# Editing a minibinder against a Spy/CpxP family chaperone

The target was a Spy/CpxP family protein refolding chaperone from a Bacteroidota bacterium, or possibly one domain of it: MFGRKSRWFIPVIPVVLGGMMAVGCHHRPSTPEERADWITDKISDELDLTKDQEVKVKAIVLNVQSQVPDLKKARMDAWSELYSQVQADKVDAARLTENLNARRDEMSKAIPAISQGFADLYAILTPEQRADLKKSMEKINRRLTD

The starting design was a three-helix minibinder of 72 residues: SKDVDMAAEIYEDLAFLAILAKLNGDPAMVGFALFNIVALYDILEKDDDKEGAEEKEELLKEMKEFVEKMKQ

Modelled complex:
Amino acid sequence: MFGRKSRWFIPVIPVVLGGMMAVGCHHRPSTPEERADWITDKISDELDLTKDQEVKVKAIVLNVQSQVPDLKKARMDAWSELYSQVQADKVDAARLTENLNARRDEMSKAIPAISQGFADLYAILTPEQRADLKKSMEKINRRLTD
Amino acid sequence: SKDVDMAAEIYEDLAFLAILAKLNGDPAMVGFALFNIVALYDILEKDDDKEGAEEKEELLKEMKEFVEKMKQ
Repeated sequence: MFGRKSRWFIPVIPVVLGGMMAVGCHHRPSTPEERADWITDKISDELDLTKDQEVKVKAIVLNVQSQVPDLKKARMDAWSELYSQVQADKVDAARLTENLNARRDEMSKAIPAISQGFADLYAILTPEQRADLKKSMEKINRRLTD
Repeated sequence: SKDVDMAAEIYEDLAFLAILAKLNGDPAMVGFALFNIVALYDILEKDDDKEGAEEKEELLKEMKEFVEKMKQ
């Protein structure tokens, strides 16, 4: 539970404040291993993976995670920049923009790893599992476009 | 519960990515982030329990509201 009732409206200022409000509700973040286990379990439940497939999927997820930047650190770095500017009573919008762009560029470099991870996952699936994946993706797409 | 806590953690990362992408005019990255948030709450909706049901419902509401706002 977040313990906060922030509504995510899209003006720039509330977006930054929403990130600030999320900072205080966390215990220890999950390890890459714990996260990979959770993701693998959910994929296994959805696609009825065999034990051998689960081992392979976990390895794929861990490999992708090793190439994705630390998103929590990125959030904290963006927060620290804003906080220090407010403490100095001097908010520089251009520097804030530059900082956020740098975070975005870091994350976009992970796209080839994410794409390859999906391709590797797809390659180990049976035709029946691929059909189930397609149905799941179609449901997700309908929710997005409606 | 662990499912709610894990989902919340992943959601926060994806929401930050979506916000960054939108601020930088990158609709493909926004779409990627939102697709994964929807997949995430779809998984949570299929979890039929029990402990933390109120926390789960609050997280689901927040995630759905975020996705709707970002589609605008």

The site was largely helical. The binder's first helix ran from the target's Ser30, Trp38 and Lys42 past Arg75 to Leu100 and Arg104, while its second helix met the target's Met137, Ile140, Arg143 and Leu144. All structures and changes in binding described here were computed, and none was measured in the laboratory. Each step edited the running best and was compared with it.

## Step 1: E9S

Predicted binding to the target was reduced after E9S. Glu9, in the binder's first helix, had rested against the target's Pro29 and Ser30 and hydrogen-bonded to Ser30, including its backbone. The shorter serine exchanged these contacts for a hydrogen bond to the target's Arg35, apparently too little compensation.

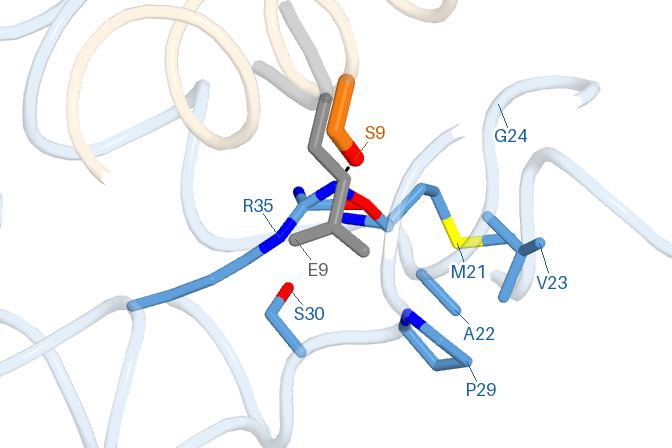
E9S near the target's Pro29, Ser30 and Arg35, with the old side chain gray, the new one orange and target residues blue. Dashes in these pictures mark polar contacts in a single prediction; the discussion ignores those that don't recur across predictions.

## Step 2: D3L+F16L

With D3L+F16L, the modelled association deteriorated sharply. The binder's Asp3 had made a hydrogen bond to the target's Trp38 and a salt bridge with Lys42, whereas leucine merely lay against Trp38. Further along the helix, Leu16 kept phenylalanine's contact with the target's Arg75 but traded Ala74 for Leu71. The lost polar pairing was a plausible cause, though neither edit was isolated.

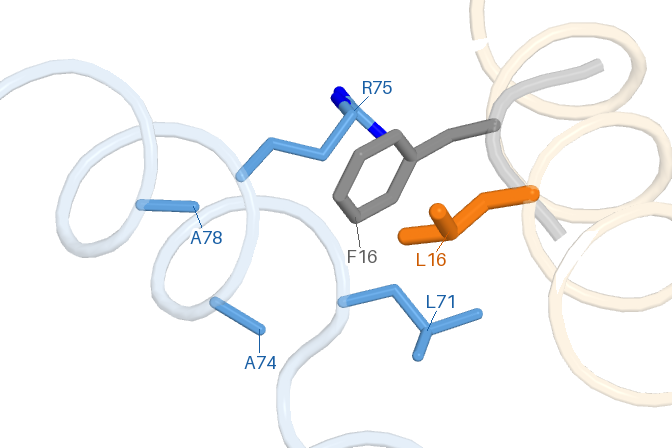
F16L beside the target's Leu71, Ala74 and Arg75.

## Step 3: D3W+E9I

The D3W+E9I binder was predicted to hold the target far more loosely. It could not be placed reliably, so its contacts were unknown. Both edits replaced hydrogen-bonding carboxylates with hydrophobic groups, which may have left the start of the first helix unanchored.

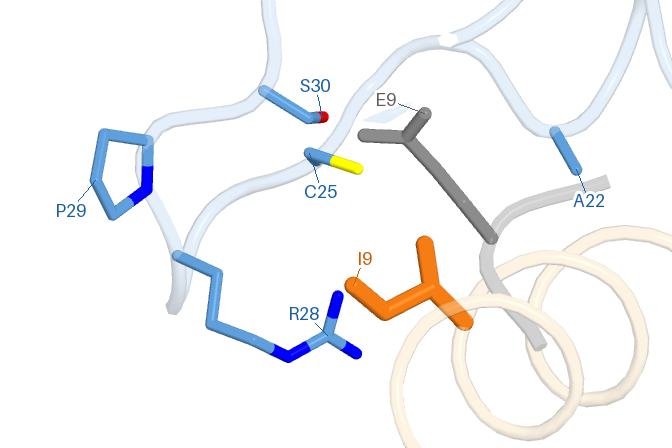
E9I with the target's Arg28, Pro29 and Ser30.

## Step 4: D3E+F35E

In the D3E+F35E variant, the computed interaction was weakened and the binder moved. Glu3 preserved the bonds to the target's Trp38 and Lys42. In the second helix, Phe35 had covered the target's Met137, Ile140 and Leu144, but glutamate reached only Leu144. Putting a charge on this hydrophobic patch seemed the likelier source of the loss.

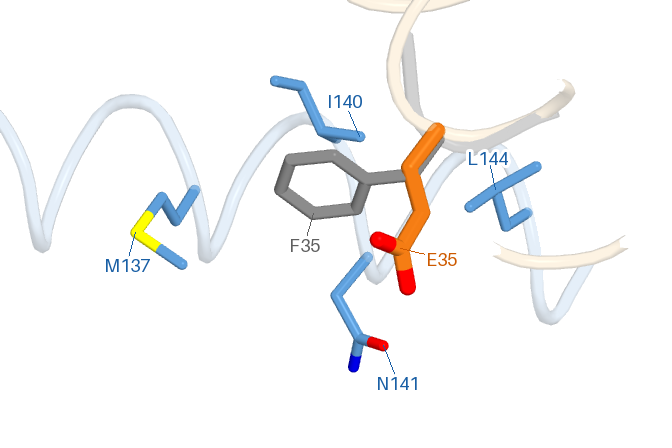
F35E facing the target's Met137, Ile140 and Leu144.

## Step 5: A7V

Predicted binding improved with A7V. Ala7, in the binder's first helix, had no consistent partner, whereas the larger valine reached the target's Trp38, probably burying more of its ring. The binder repositioned and its Lys46 lost a salt bridge with the target's Glu46. This variant became the running best.

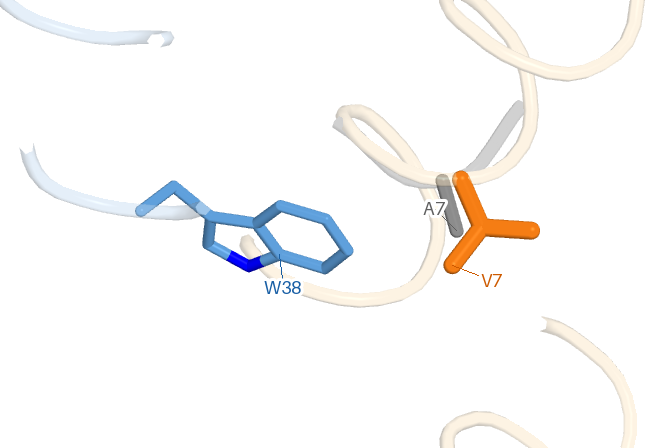
A7V next to the target's Trp38.

## Step 6: L23I+F35L

Assessed in silico, L23I+F35L looked like a step down. Binder position 23 only grazed the target with either side chain. Leu35 retained the target's Ile140 and Leu144 but lost Met137 and Asn141, which phenylalanine had reached in the running best. As in step 4, a smaller side chain covered less of the patch, suggesting that size mattered as well as hydrophobicity.

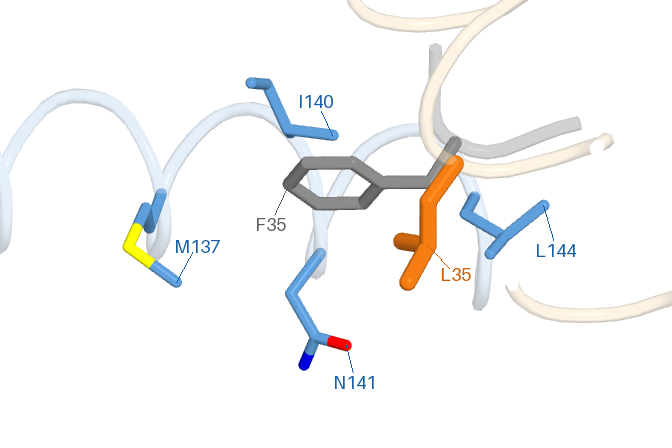
F35L among the target's Met137, Ile140, Asn141 and Leu144.

## Step 7: K69Q

Binding to the target after K69Q was predicted to be about unchanged. Lys69, in the binder's third helix, had leaned on the target's Trp8; glutamine found no lasting partner, and the binder shifted. That contact appeared dispensable, and the running best was retained.

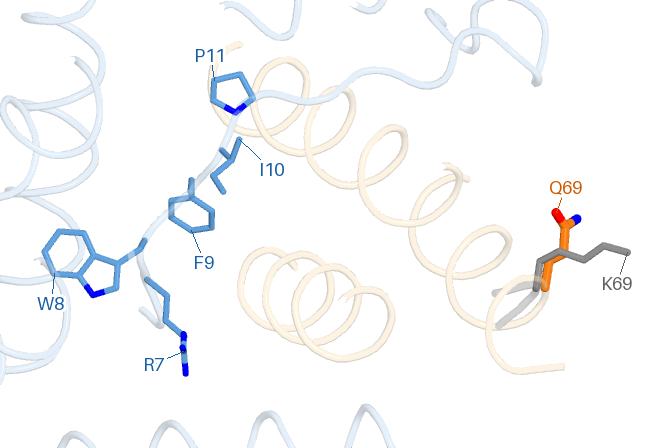
K69Q near the target's Trp8 and its neighbors.

## Step 8: F16D+K69E

With F16D+K69E, the modelled association seemed to hold. Glu69 also let go of the target's Trp8. Asp16 gave up the target's Ala74 but touched Leu71 and Lys72 and formed a salt bridge with Arg75, while the binder's Glu12 lost its own bridge to that arginine. In the altered pose, the binder's Leu17, Ile19 and Leu20 gained contacts nearby, perhaps offsetting the missing ring. Neither edit was carried forward.

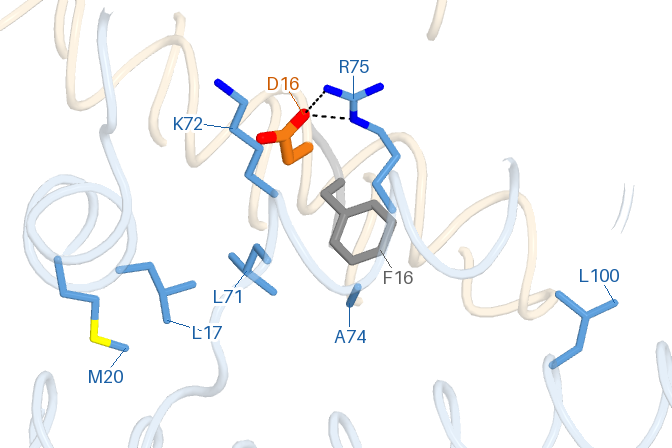
F16D beside the target's Leu71, Lys72 and Arg75.

## Step 9: E12D+D13Q

The E12D+D13Q binder was expected to bind more loosely than the running best. Both first-helix acids had paired with the target's Arg75. Asp12 kept its bridge but lost glutamate's hydrogen bond to the backbone of the target's Gly24, while neutral Gln13 stayed against the target's Leu71 without bridging to Arg75. The loss of reach, of charge or of both could have been responsible.

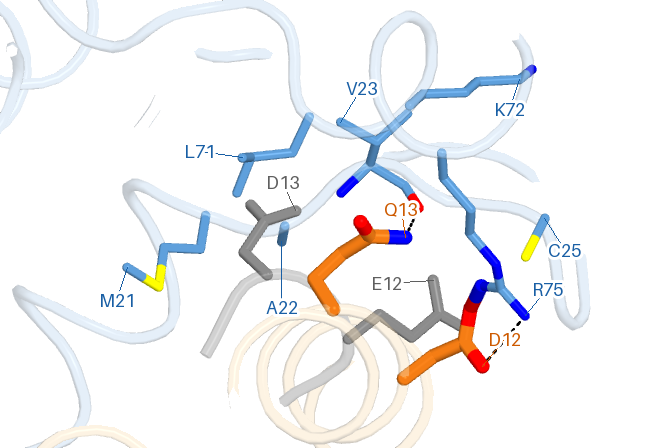
E12D+D13Q around the target's Leu71, Lys72 and Arg75.

## Step 10: D3Y+Y41W

In the D3Y+Y41W variant, the predicted interaction was greatly weakened. Tyr3 lay against the target's Trp38 and Lys42 and hydrogen-bonded to the lysine, but lacked aspartate's salt bridge and its hydrogen bond to Trp38. In the second helix, Trp41 met the target's Arg143 as tyrosine had. The pose changed, and the clearer chemical loss was again at binder position 3.

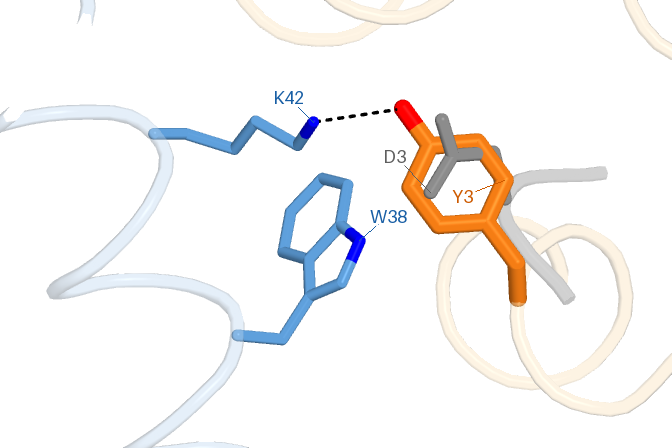
D3Y with the target's Trp38 and Lys42.

## Step 11: E12N+L20H

Computed binding worsened with E12N+L20H. Asn12 lost both the salt bridge with the target's Arg75 and the hydrogen bond to Gly24. Leu20, later in the first helix, had sat against the target's Leu100 and Arg103, but the more polar histidine met Met107 instead as the binder moved. Either loss might have accounted for the result.

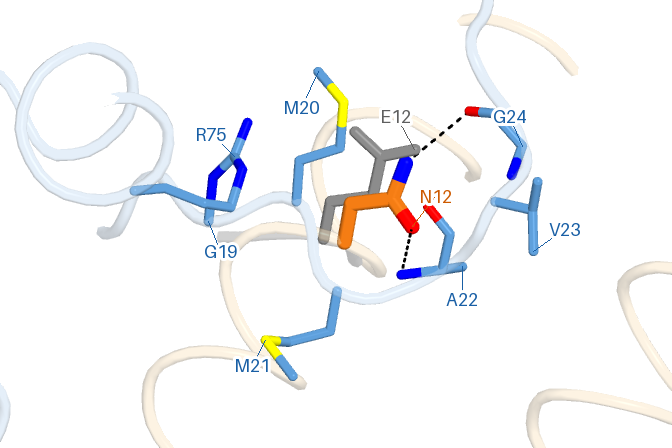
E12N near the target's Gly19, Met20, Ala22, Gly24 and Arg75.

## Step 12: D3R+D5E

In silico, D3R+D5E appeared to be a large setback. Arg3 put a positive charge beside the target's Lys42, presumably turning attraction into repulsion. The binder's Asp5 had contacted the target's His27, whereas Glu5 only brushed Arg28. With the change of pose, the binder's Asp42 also lost its salt bridge with the target's Lys139.

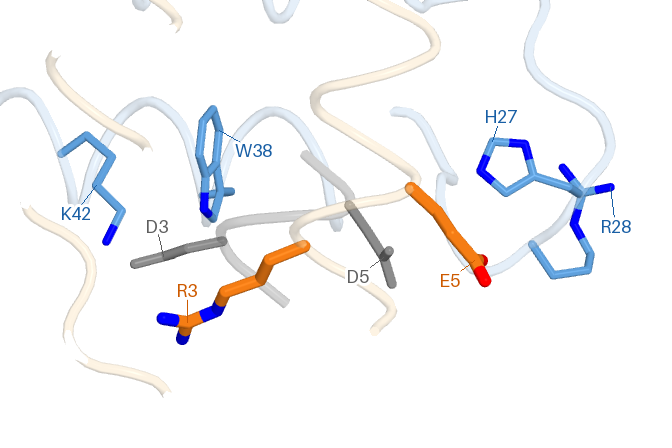
D3R+D5E with the target's His27, Arg28, Trp38 and Lys42.

## Step 13: A39S+E65R

Predicted binding to the target fell after A39S+E65R. Ala39, in the second helix, had fitted against the target's Ile140, which serine scarcely reached. Binder position 65, in the third helix, had no stable contact before or after. A hydroxyl may have suited the hydrophobic surface poorly, although an indirect effect of the arginine could not be excluded.

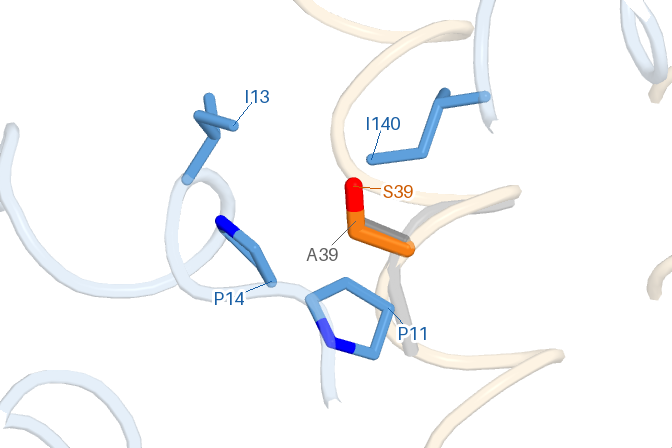
A39S between the target's Pro11 and Ile140.

## Step 14: L34W+E45Y

With L34W+E45Y, both in the second helix, the modelled association deteriorated. Tryptophan, like leucine, made only glancing contact with the target's Leu144. Tyr45 gave up glutamate's salt bridge with the target's Arg143 and found no replacement, and the binder's Ala39 lost contact with Ile140. The added aromatic bulk seemed to bring nothing in return.

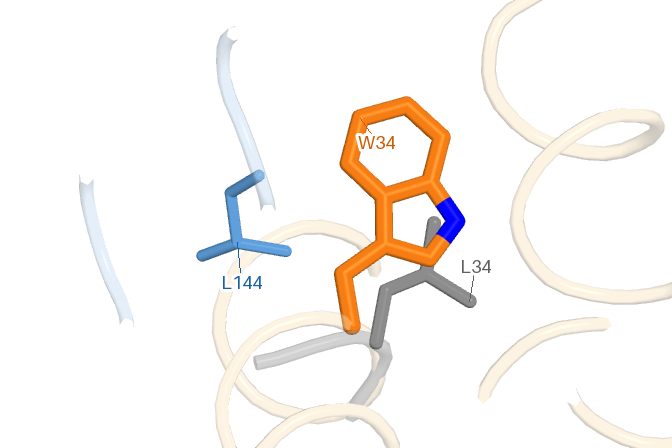
L34W near the target's Leu144.

## Step 15: F16W+N24T

The F16W+N24T binder was predicted to bind more tightly. Trp16 kept the target's Ala74 and Arg75 and extended to Leu71 and Ala78. At the end of the first helix, Thr24 surrendered asparagine's hydrogen bond to the target's Arg104 but nestled against Leu100, Asn101 and Arg104. Broader packing at either position could have explained the gain, and both edits entered the running best.

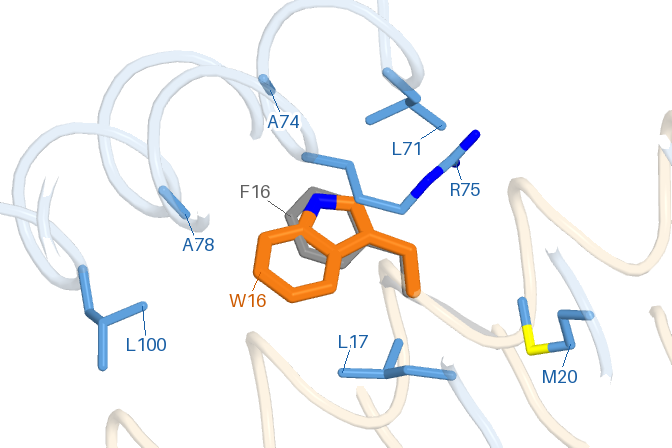
F16W among the target's Leu71, Ala74, Arg75 and Ala78.

## Step 16: L20F+M29V

In the L20F+M29V variant, the computed interaction was weakened. Phe20 kept the target's Leu100 and Arg103 but exchanged Arg104 for Met107. Met29, in the second helix, had spanned the target's Arg104 and Met107, whereas the shorter valine only skimmed Ile111. The binder shifted, and reduced coverage of Arg104 was a possible cause.

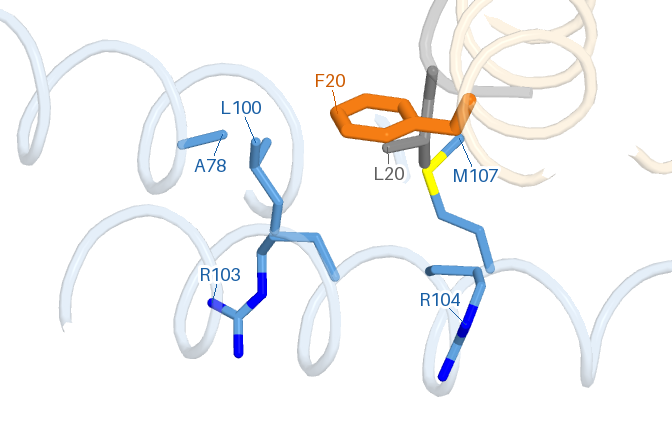
L20F with the target's Leu100, Arg103, Arg104 and Met107.

## Step 17: I10F+Y41E

Predicted binding improved with I10F+Y41E. The binder's Ile10 had touched only the target's Trp38, while phenylalanine also reached Arg35 and Ile39. Glu41 largely withdrew from the target's Arg143, forming no salt bridge despite its charge. The fuller packing of Phe10 was the more visible explanation, though it was not tested alone. The binder settled into a different pose, and both edits were kept.

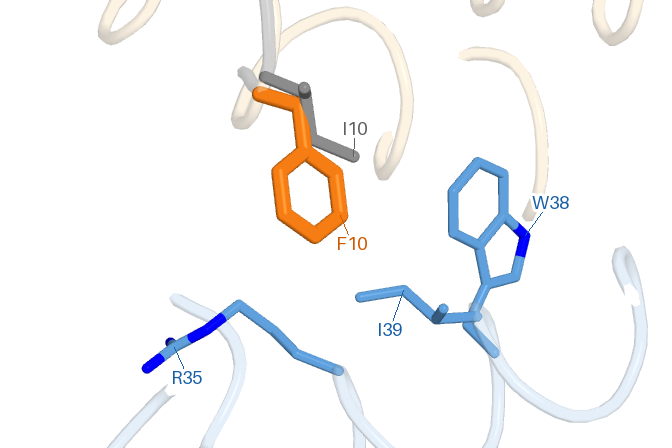
I10F against the target's Arg35, Trp38 and Ile39.

## The final design

The best design overall carried A7V+I10F+F16W+N24T+Y41E. It was predicted to bind far better than the starting design, with a confidently modelled interface.

Its sequence was: SKDVDMVAEFYEDLAWLAILAKLTGDPAMVGFALFNIVALEDILEKDDDKEGAEEKEELLKEMKEFVEKMKQ

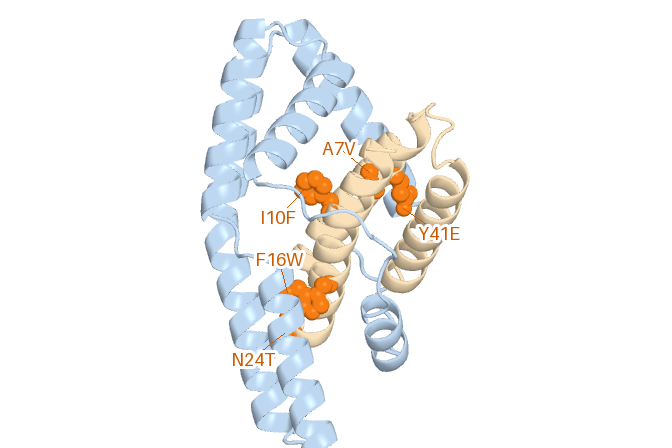
The final complex, with the target pale blue, the binder pale orange and the side chains that differ from the start as orange spheres.

## What the target wants from a binder

The predictions favored broad packing along the first helix. Valine at binder position 7, the only gain isolated by a single edit, and phenylalanine at 10 enclosed the target's Trp38. Tryptophan at 16 and threonine at 24 together covered more of the surface around the target's Arg75 and Leu100, although a variant with aspartate at 16 was tolerated. Leucine at 20 and methionine at 29 were best retained near the target's Arg104, as were phenylalanine at 35 and alanine at 39 on its hydrophobic Ile140 patch.

The predictions also favored keeping the binder's acidic anchors: Asp3 for the target's Trp38 and Lys42, Glu9 for Ser30, and Glu12 and Asp13 for Arg75. Every variant that removed the acid at position 3 was predicted to bind far more weakly, though each carried a second edit. Position 69 appeared to contribute little, and position 41 did not need a ring.

On this computed and mostly paired evidence, the changes to avoid were neutralizing or shortening the anchors, placing a positive charge beside the target's Lys42, presenting smaller or polar groups to its Ile140 patch, and trading the binder's Glu45 salt bridge for bulk that did not reach the target.